Side-chain swaps in a minibinder against arsenate reductase

The target was arsenate reductase, with this sequence: MTKPKVAFICTHNSCRSQIAEALGRHLASDVFDSYSAGTAPKRTINPDAVRLVKERYGIDMLANGQHNKALTDLPQVDVVITMGCGVQCPSLPAQMRQDWGLDDPTGLGDDKFNQVIDQLEERVKELKEALQTTKLGR

The starting binder had this sequence: SKEEEELEDYKAMLKNMIKNKIFLEKQYEKYGIIGSEESLKMEKSLLFLIKKIKKKFKALPDKEREKVGKKVESFLGEMEKRNEERQRRRNQ

Predicted structure:
Amino acid sequence: MTKPKVAFICTHNSCRSQIAEALGRHLASDVFDSYSAGTAPKRTINPDAVRLVKERYGIDMLANGQHNKALTDLPQVDVVITMGCGVQCPSLPAQMRQDWGLDDPTGLGDDKFNQVIDQLEERVKELKEALQTTKLGR
Amino acid sequence: SKEEEELEDYKAMLKNMIKNKIFLEKQYEKYGIIGSEESLKMEKSLLFLIKKIKKKFKALPDKEREKVGKKVESFLGEMEKRNEERQRRRNQ
């Protein structure tokens, strides 16, 4: 029994993709395995992302081993999800690819961060349903 | 300082972009998708990101700018050689 592997990709791997990885683990680990990386990773996860994800979900992204990764650090994945970085996020080969087109909340305050987190939660739940249905009935 | 932390981030980003470029090129060759419009967009995207980082590095103090500039110039030269080789393969 091998669950699909999903990679969430943004430019710096400091915010959107890290939050998506955390939410994938929290909400959908029974359906898919979650990873993240950046096309130009910075050194650290955004502190506002760490704080807000912990406050809202009780998830400590640093303690659970999340860190900034280059594409070479990913396993071979089945699904690639980009966070809206357009032509600056070249696609990995994968069976399925999507672009979620999400704003970068970095430096824009908690309201914007929470809006993006809400969008990520909705998208992770939708992805879980899609992969669960395909896996079970298709 | 803030400038020193920013410089370290740019150094990390450059190193990781080089790793990613080599990795992506190998992936695209392995899966046979080199020469498509998508492959060209990928190369342009990587060059665009490198040019943005090179532009940001011009704002550094002269000494640090020279060190980083040499690394960026060397990487851009390597990418130009690889891009020319890819164009030759596609035009065969």

All structures and binding outcomes here were computed rather than measured, and may be mistaken.

By the model's reckoning, the first trial, F23R+L46F, gave a much weaker binder than the starting design. Binder Phe23 had rested against target Leu71, Thr72 and Leu92, while binder Leu46 had no lasting contact. The variant could not be placed reliably, perhaps because a charge suited the leucine patch poorly. The start remained the running best.

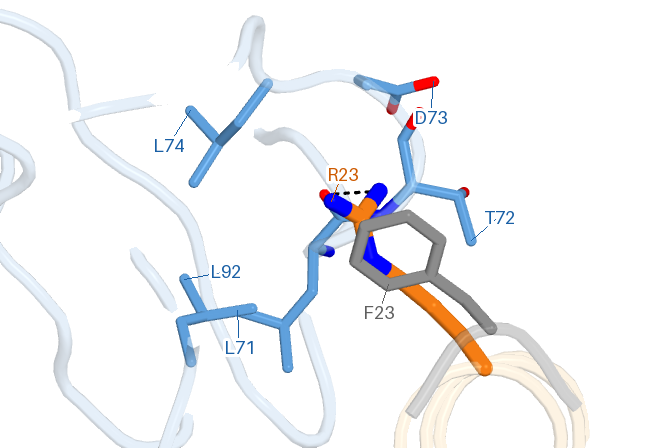
F23R is shown near target Leu71, Thr72 and Leu92, with the old side chain gray, the new one orange and target residues blue. These views use one predicted model apiece and draw its polar contacts as dashes; a bond that most other predictions lack is treated as absent in the text.

The short version for N16Y+L24V: likely far worse binding. Binder Asn16 had hydrogen-bonded to the backbone of target Pro41, and binder Leu24 had lain against target Leu71 and Pro90. No dependable pose emerged. Tyrosine may have been too large for the first site, or valine too short for the second.

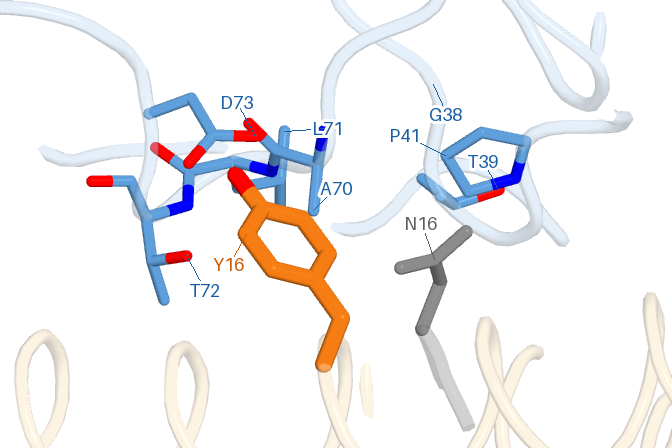
N16Y is laid onto the earlier design's pose near target Thr39, Pro41 and Ala70.

The predicted binding call for M13K+L49I was a large loss. Binder Met13 had nestled among target His12, Ala40 and Lys42, whereas binder Leu49 only grazed target Thr39. The variant's placement was uncertain, but a new positive charge beside target Lys42 was a plausible liability.

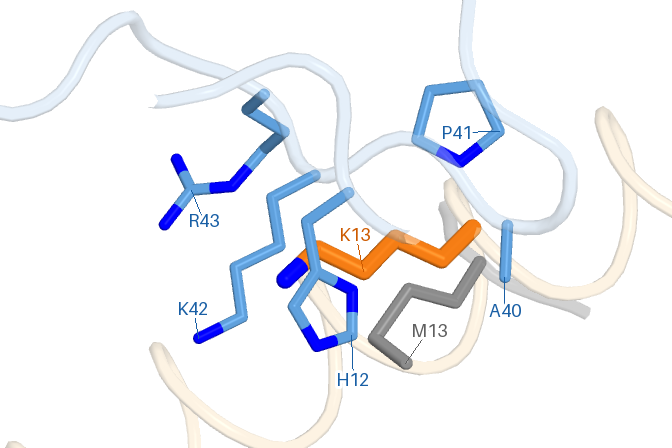
M13K is laid onto the earlier design's pose beside target His12, Ala40 and Lys42.

With M13K+N20V, predicted binding suffered severely, and no convincing complex formed. Besides repeating the lysine swap, this trial removed binder Asn20, whose amide had hydrogen-bonded to the backbone of target Gly38, Thr39 and Leu71. A valine side chain cannot make such bonds.

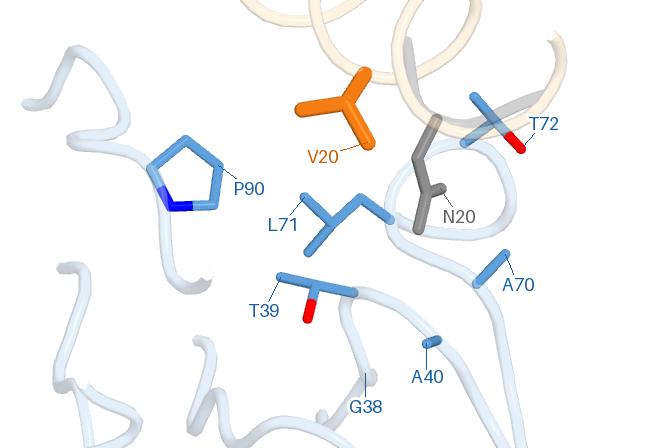
N20V is shown with target Gly38, Thr39 and Leu71.

The model rated the E8N+L49F variant a weaker binder than the running best. Binder Glu8 had leaned on target Arg43, and binder Leu49 had brushed target Thr39. Losing a negative charge near the arginine could have hurt, as could adding a bulky ring, but there was no reliable pose to distinguish them.

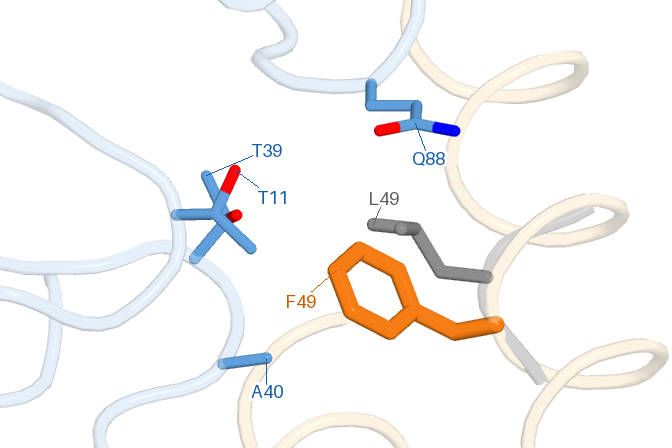
L49F is laid onto the earlier design's pose near target Thr39, Ala40 and Gln88.

The short version for K19R+N20H: probably much poorer binding. Binder Lys19 had only skimmed target Thr72 and Asp73, so suspicion fell more on binder position 20, where a histidine ring might not reproduce the amide's bonds to the target backbone. The variant's position stayed unresolved.

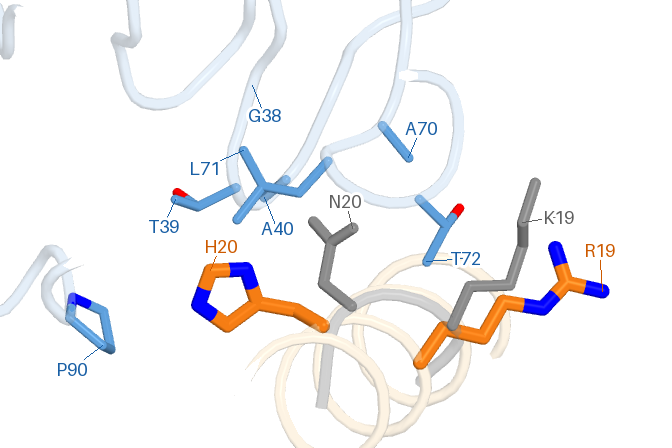
N20H and K19R are shown with target Gly38, Thr39, Leu71 and Thr72.

The computed binding call for M17S+K52E was a gain. Binder Met17 had pressed against target Ala40, while the smaller serine just brushed it and target Thr39. Binder Lys52 had grazed target Gln88, and the glutamate found no steady partner. Elsewhere, binder Glu38 gained a hydrogen bond to the backbone of target Ser91, and binder Asn20 lost touch with target Ala70. These contacts did not clearly explain the gain. Both swaps were carried forward.

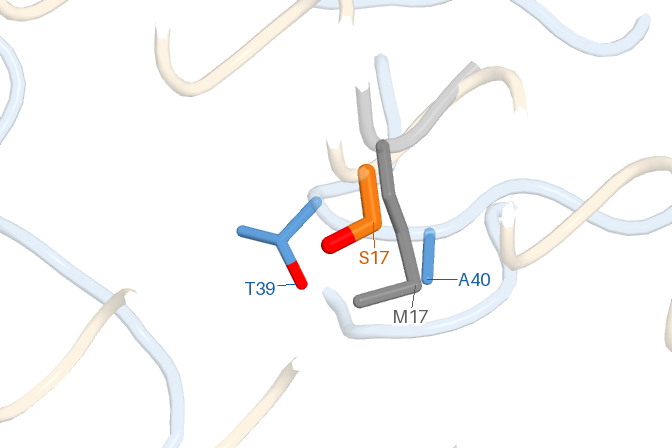
M17S is shown beside target Thr39 and Ala40.

As for M13F+Y31L, modelled binding suffered badly, leaving no trustworthy pose. A rigid ring may have fitted poorly where the binder's flexible Met13 had met target His12, Ala40 and Lys42. Binder Tyr31 had also touched target Pro93 and hydrogen-bonded to target Gln76, a bond that leucine's side chain could not supply.

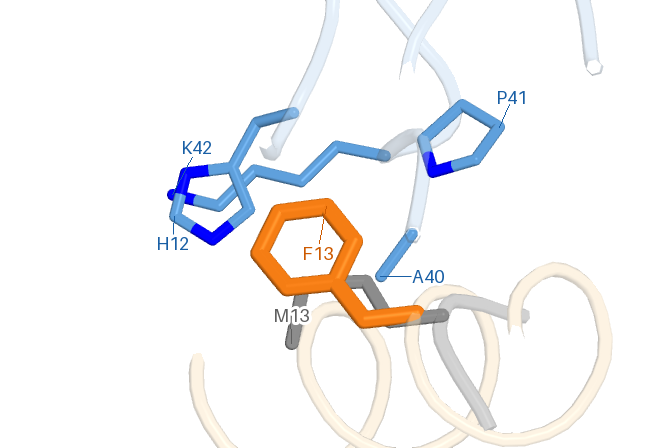
M13F is laid onto the earlier design's pose among target His12, Ala40 and Lys42.

By the model's reckoning, M13I+K41F made a far weaker binder than the running best. Binder Lys41 had scarcely reached target Val87 and Pro90. Isoleucine kept binder position 13 nonpolar, hinting that methionine's length and unbranched shape mattered too, although the second swap and an uncertain pose left this open.

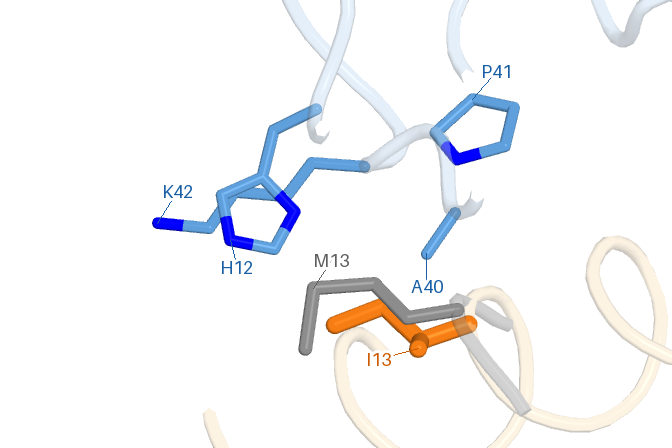
M13I is shown with target His12, Ala40 and Lys42.

The short version for F23Y+F48K: likely better binding. In the running best, binder Phe23 had touched target Leu71 and Thr72; tyrosine kept both and reached target Leu92, perhaps covering the patch more fully. Neither phenylalanine nor lysine at binder position 48 held a steady contact. Binder Ser17 settled against target Ala40, and binder Leu49 against target Thr39 and Ala40, while binder Ala12 left target Arg43 and binder Glu38 lost its bond to target Ser91. Both swaps entered the running best.

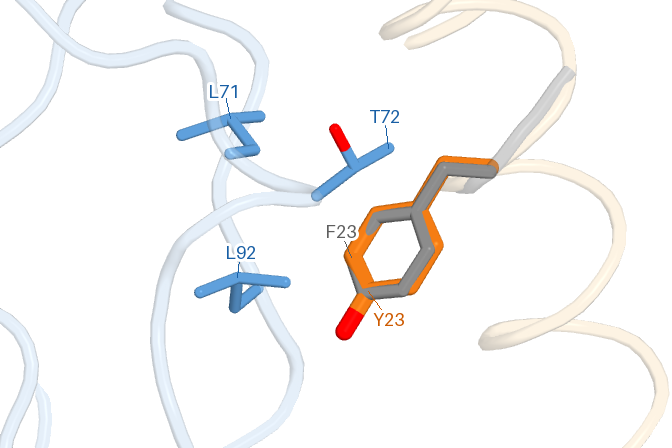
F23Y is shown against target Leu71, Thr72 and Leu92.

The predicted binding call for K19V+Y28Q was essentially no change. Binder Lys19 had skimmed target Ala70 and Thr72, and valine sat more firmly on the threonine. Glutamine gave up binder Tyr28's contact with target Pro93 and its bond to the backbone of target Ser91. Among other shifts, binder Glu5 gained a salt bridge to target Arg43. Gains and losses may have cancelled, and neither swap was kept.

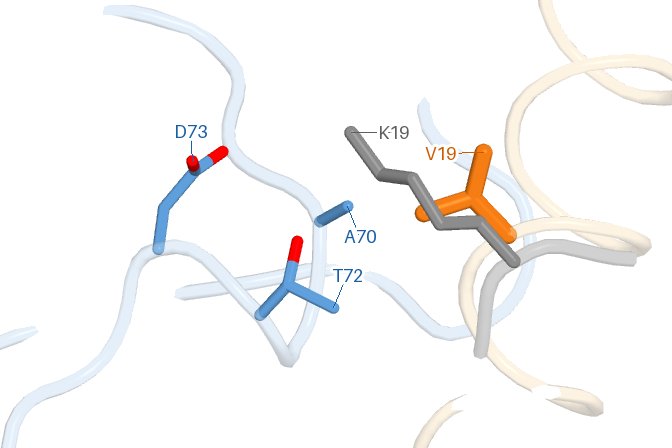
K19V is shown near target Ala70, Thr72 and Asp73.

With K48F+K56I, predicted binding improved. Neither binder lysine had held a steady contact. The restored Phe48 now lay against target Thr39, Gln88 and Pro90, while binder Ile56 grazed target Ala40. Binder Ala12 returned to target Arg43, and binder Asn16 regained its backbone partner, target Pro41, though some packing elsewhere was lost and binder Lys41 approached the like charge of target Arg97. Burying the ring plausibly helped, but it was not tested alone. Both swaps were carried forward.

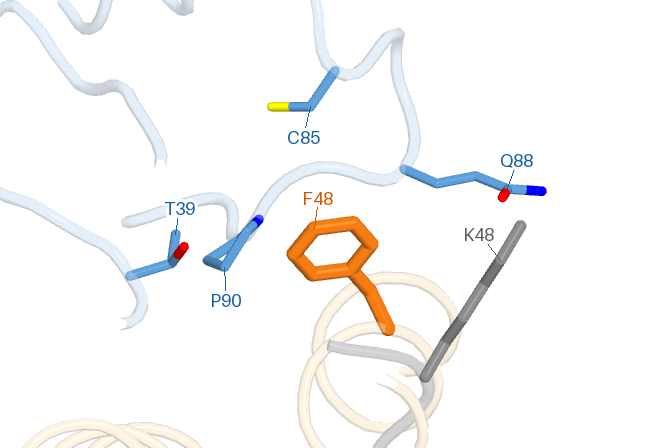
K48F is shown near target Thr39, Gln88 and Pro90, with the old binder laid onto the new pose.

The model judged the E8D+Y23Q variant a weaker binder than the running best. Aspartate at binder position 8 still touched target Arg43. Glutamine at position 23 kept target Thr72 but lost target Leu71 and Leu92, and binder Leu24 also slipped off Leu71. A new salt bridge from binder Lys19 to target Asp73 apparently could not offset the lost nonpolar packing.

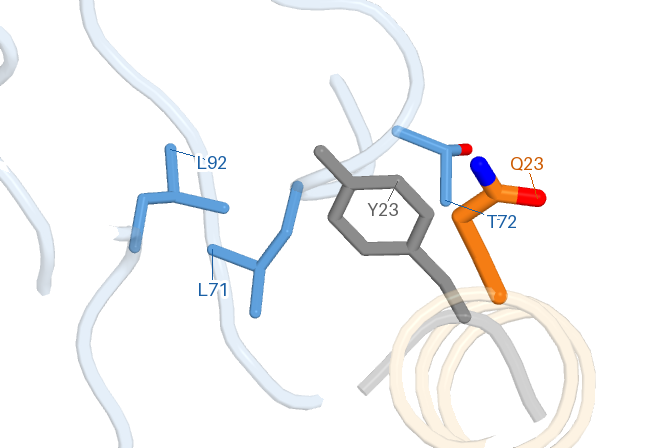
Y23Q is shown with target Leu71, Thr72 and Leu92.

The short version for N20Q+E52T: likely far worse binding. Glutamine retained binder Asn20's amide but lengthened its tether, possibly misaligning it with the target backbone. Binder Glu52 had by now come to hydrogen-bond with target Thr39 and touch target Ala40, which the shorter threonine might not reach. No reliable pose was found, and either swap could have been responsible.

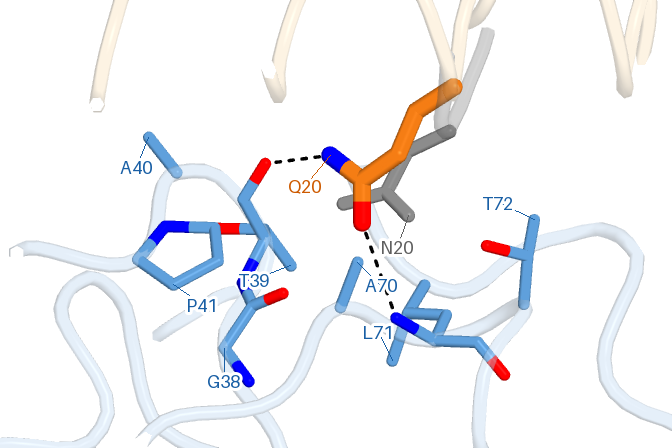
N20Q is shown near target Gly38, Thr39 and Leu71.

The computed binding call for M13Y+L24F was a heavy loss. Aromatic rings replaced binder Met13, beside target His12, Ala40 and Lys42, and binder Leu24, beside target Leu71 and Pro90. Crowding at either site could explain why the variant had no clear placement.

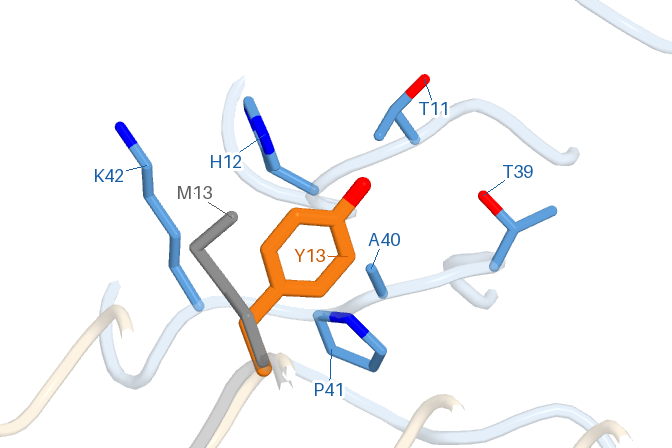
M13Y is laid onto the earlier design's pose near target His12, Ala40 and Lys42.

In the case of Y31E+I56V, predicted binding suffered. Binder Tyr31 no longer had a steady contact, and glutamate only brushed target Pro93. Valine lost binder Ile56's light touch on target Ala40. Such small changes did not readily explain the loss, and both swaps were dropped.

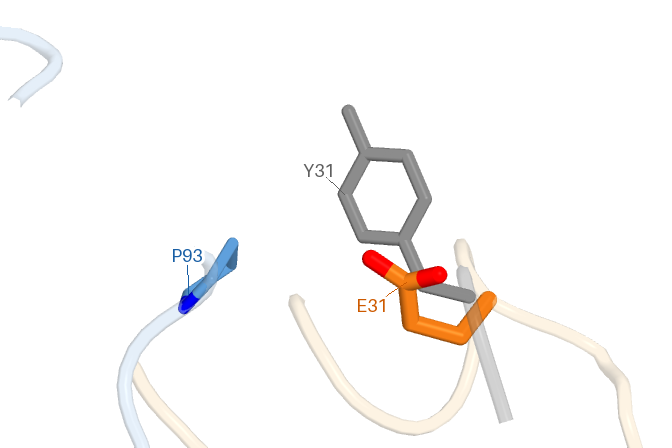
Y31E is shown beside target Pro93.

The best design overall came from the twelfth trial and was predicted to bind far better than the start. It carried M17S+F23Y+K52E+K56I, with position 48 back at phenylalanine.

Its sequence was: SKEEEELEDYKAMLKNSIKNKIYLEKQYEKYGIIGSEESLKMEKSLLFLIKEIKKIFKALPDKEREKVGKKVESFLGEMEKRNEERQRRRNQ

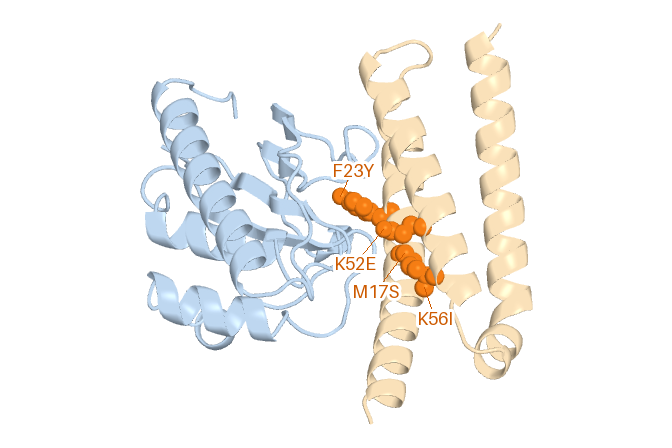
The whole final complex is shown with the target pale blue, the binder pale orange and the side chains that differ from the start as orange spheres.

The predictions favored a binder that laid two helices across a site made largely of target loops. On the first helix they favored a flexible, nonpolar Met13 against target His12, Ala40 and Lys42, and short amides for the exposed backbone: Asn16 for target Pro41, and Asn20 for target Gly38, Thr39 and Leu71. An aromatic ring at binder position 23 and leucine at 24 covered target Leu71, Pro90 and Leu92, while binder Asp9 formed a salt bridge to target Arg43, with binder Glu8 alongside.

On the second helix, the favored design set Phe48 against target Thr39, Gln88 and Pro90, and Glu52 in a hydrogen bond with target Thr39. A small Ser17 and a nonpolar Ile56 on the binder lay near target Ala40. Binder positions 19 and 28 tolerated the one pair of swaps that changed both.

Because swaps always came in pairs, lessons about single positions remained inferences. The clearest was to avoid replacing binder Met13 or Asn20, since every variant that did so, even conservatively, was predicted to bind far worse. The predictions also argued against a charged or nonaromatic polar residue at binder position 23 and, less firmly, against shrinking or enlarging Leu24.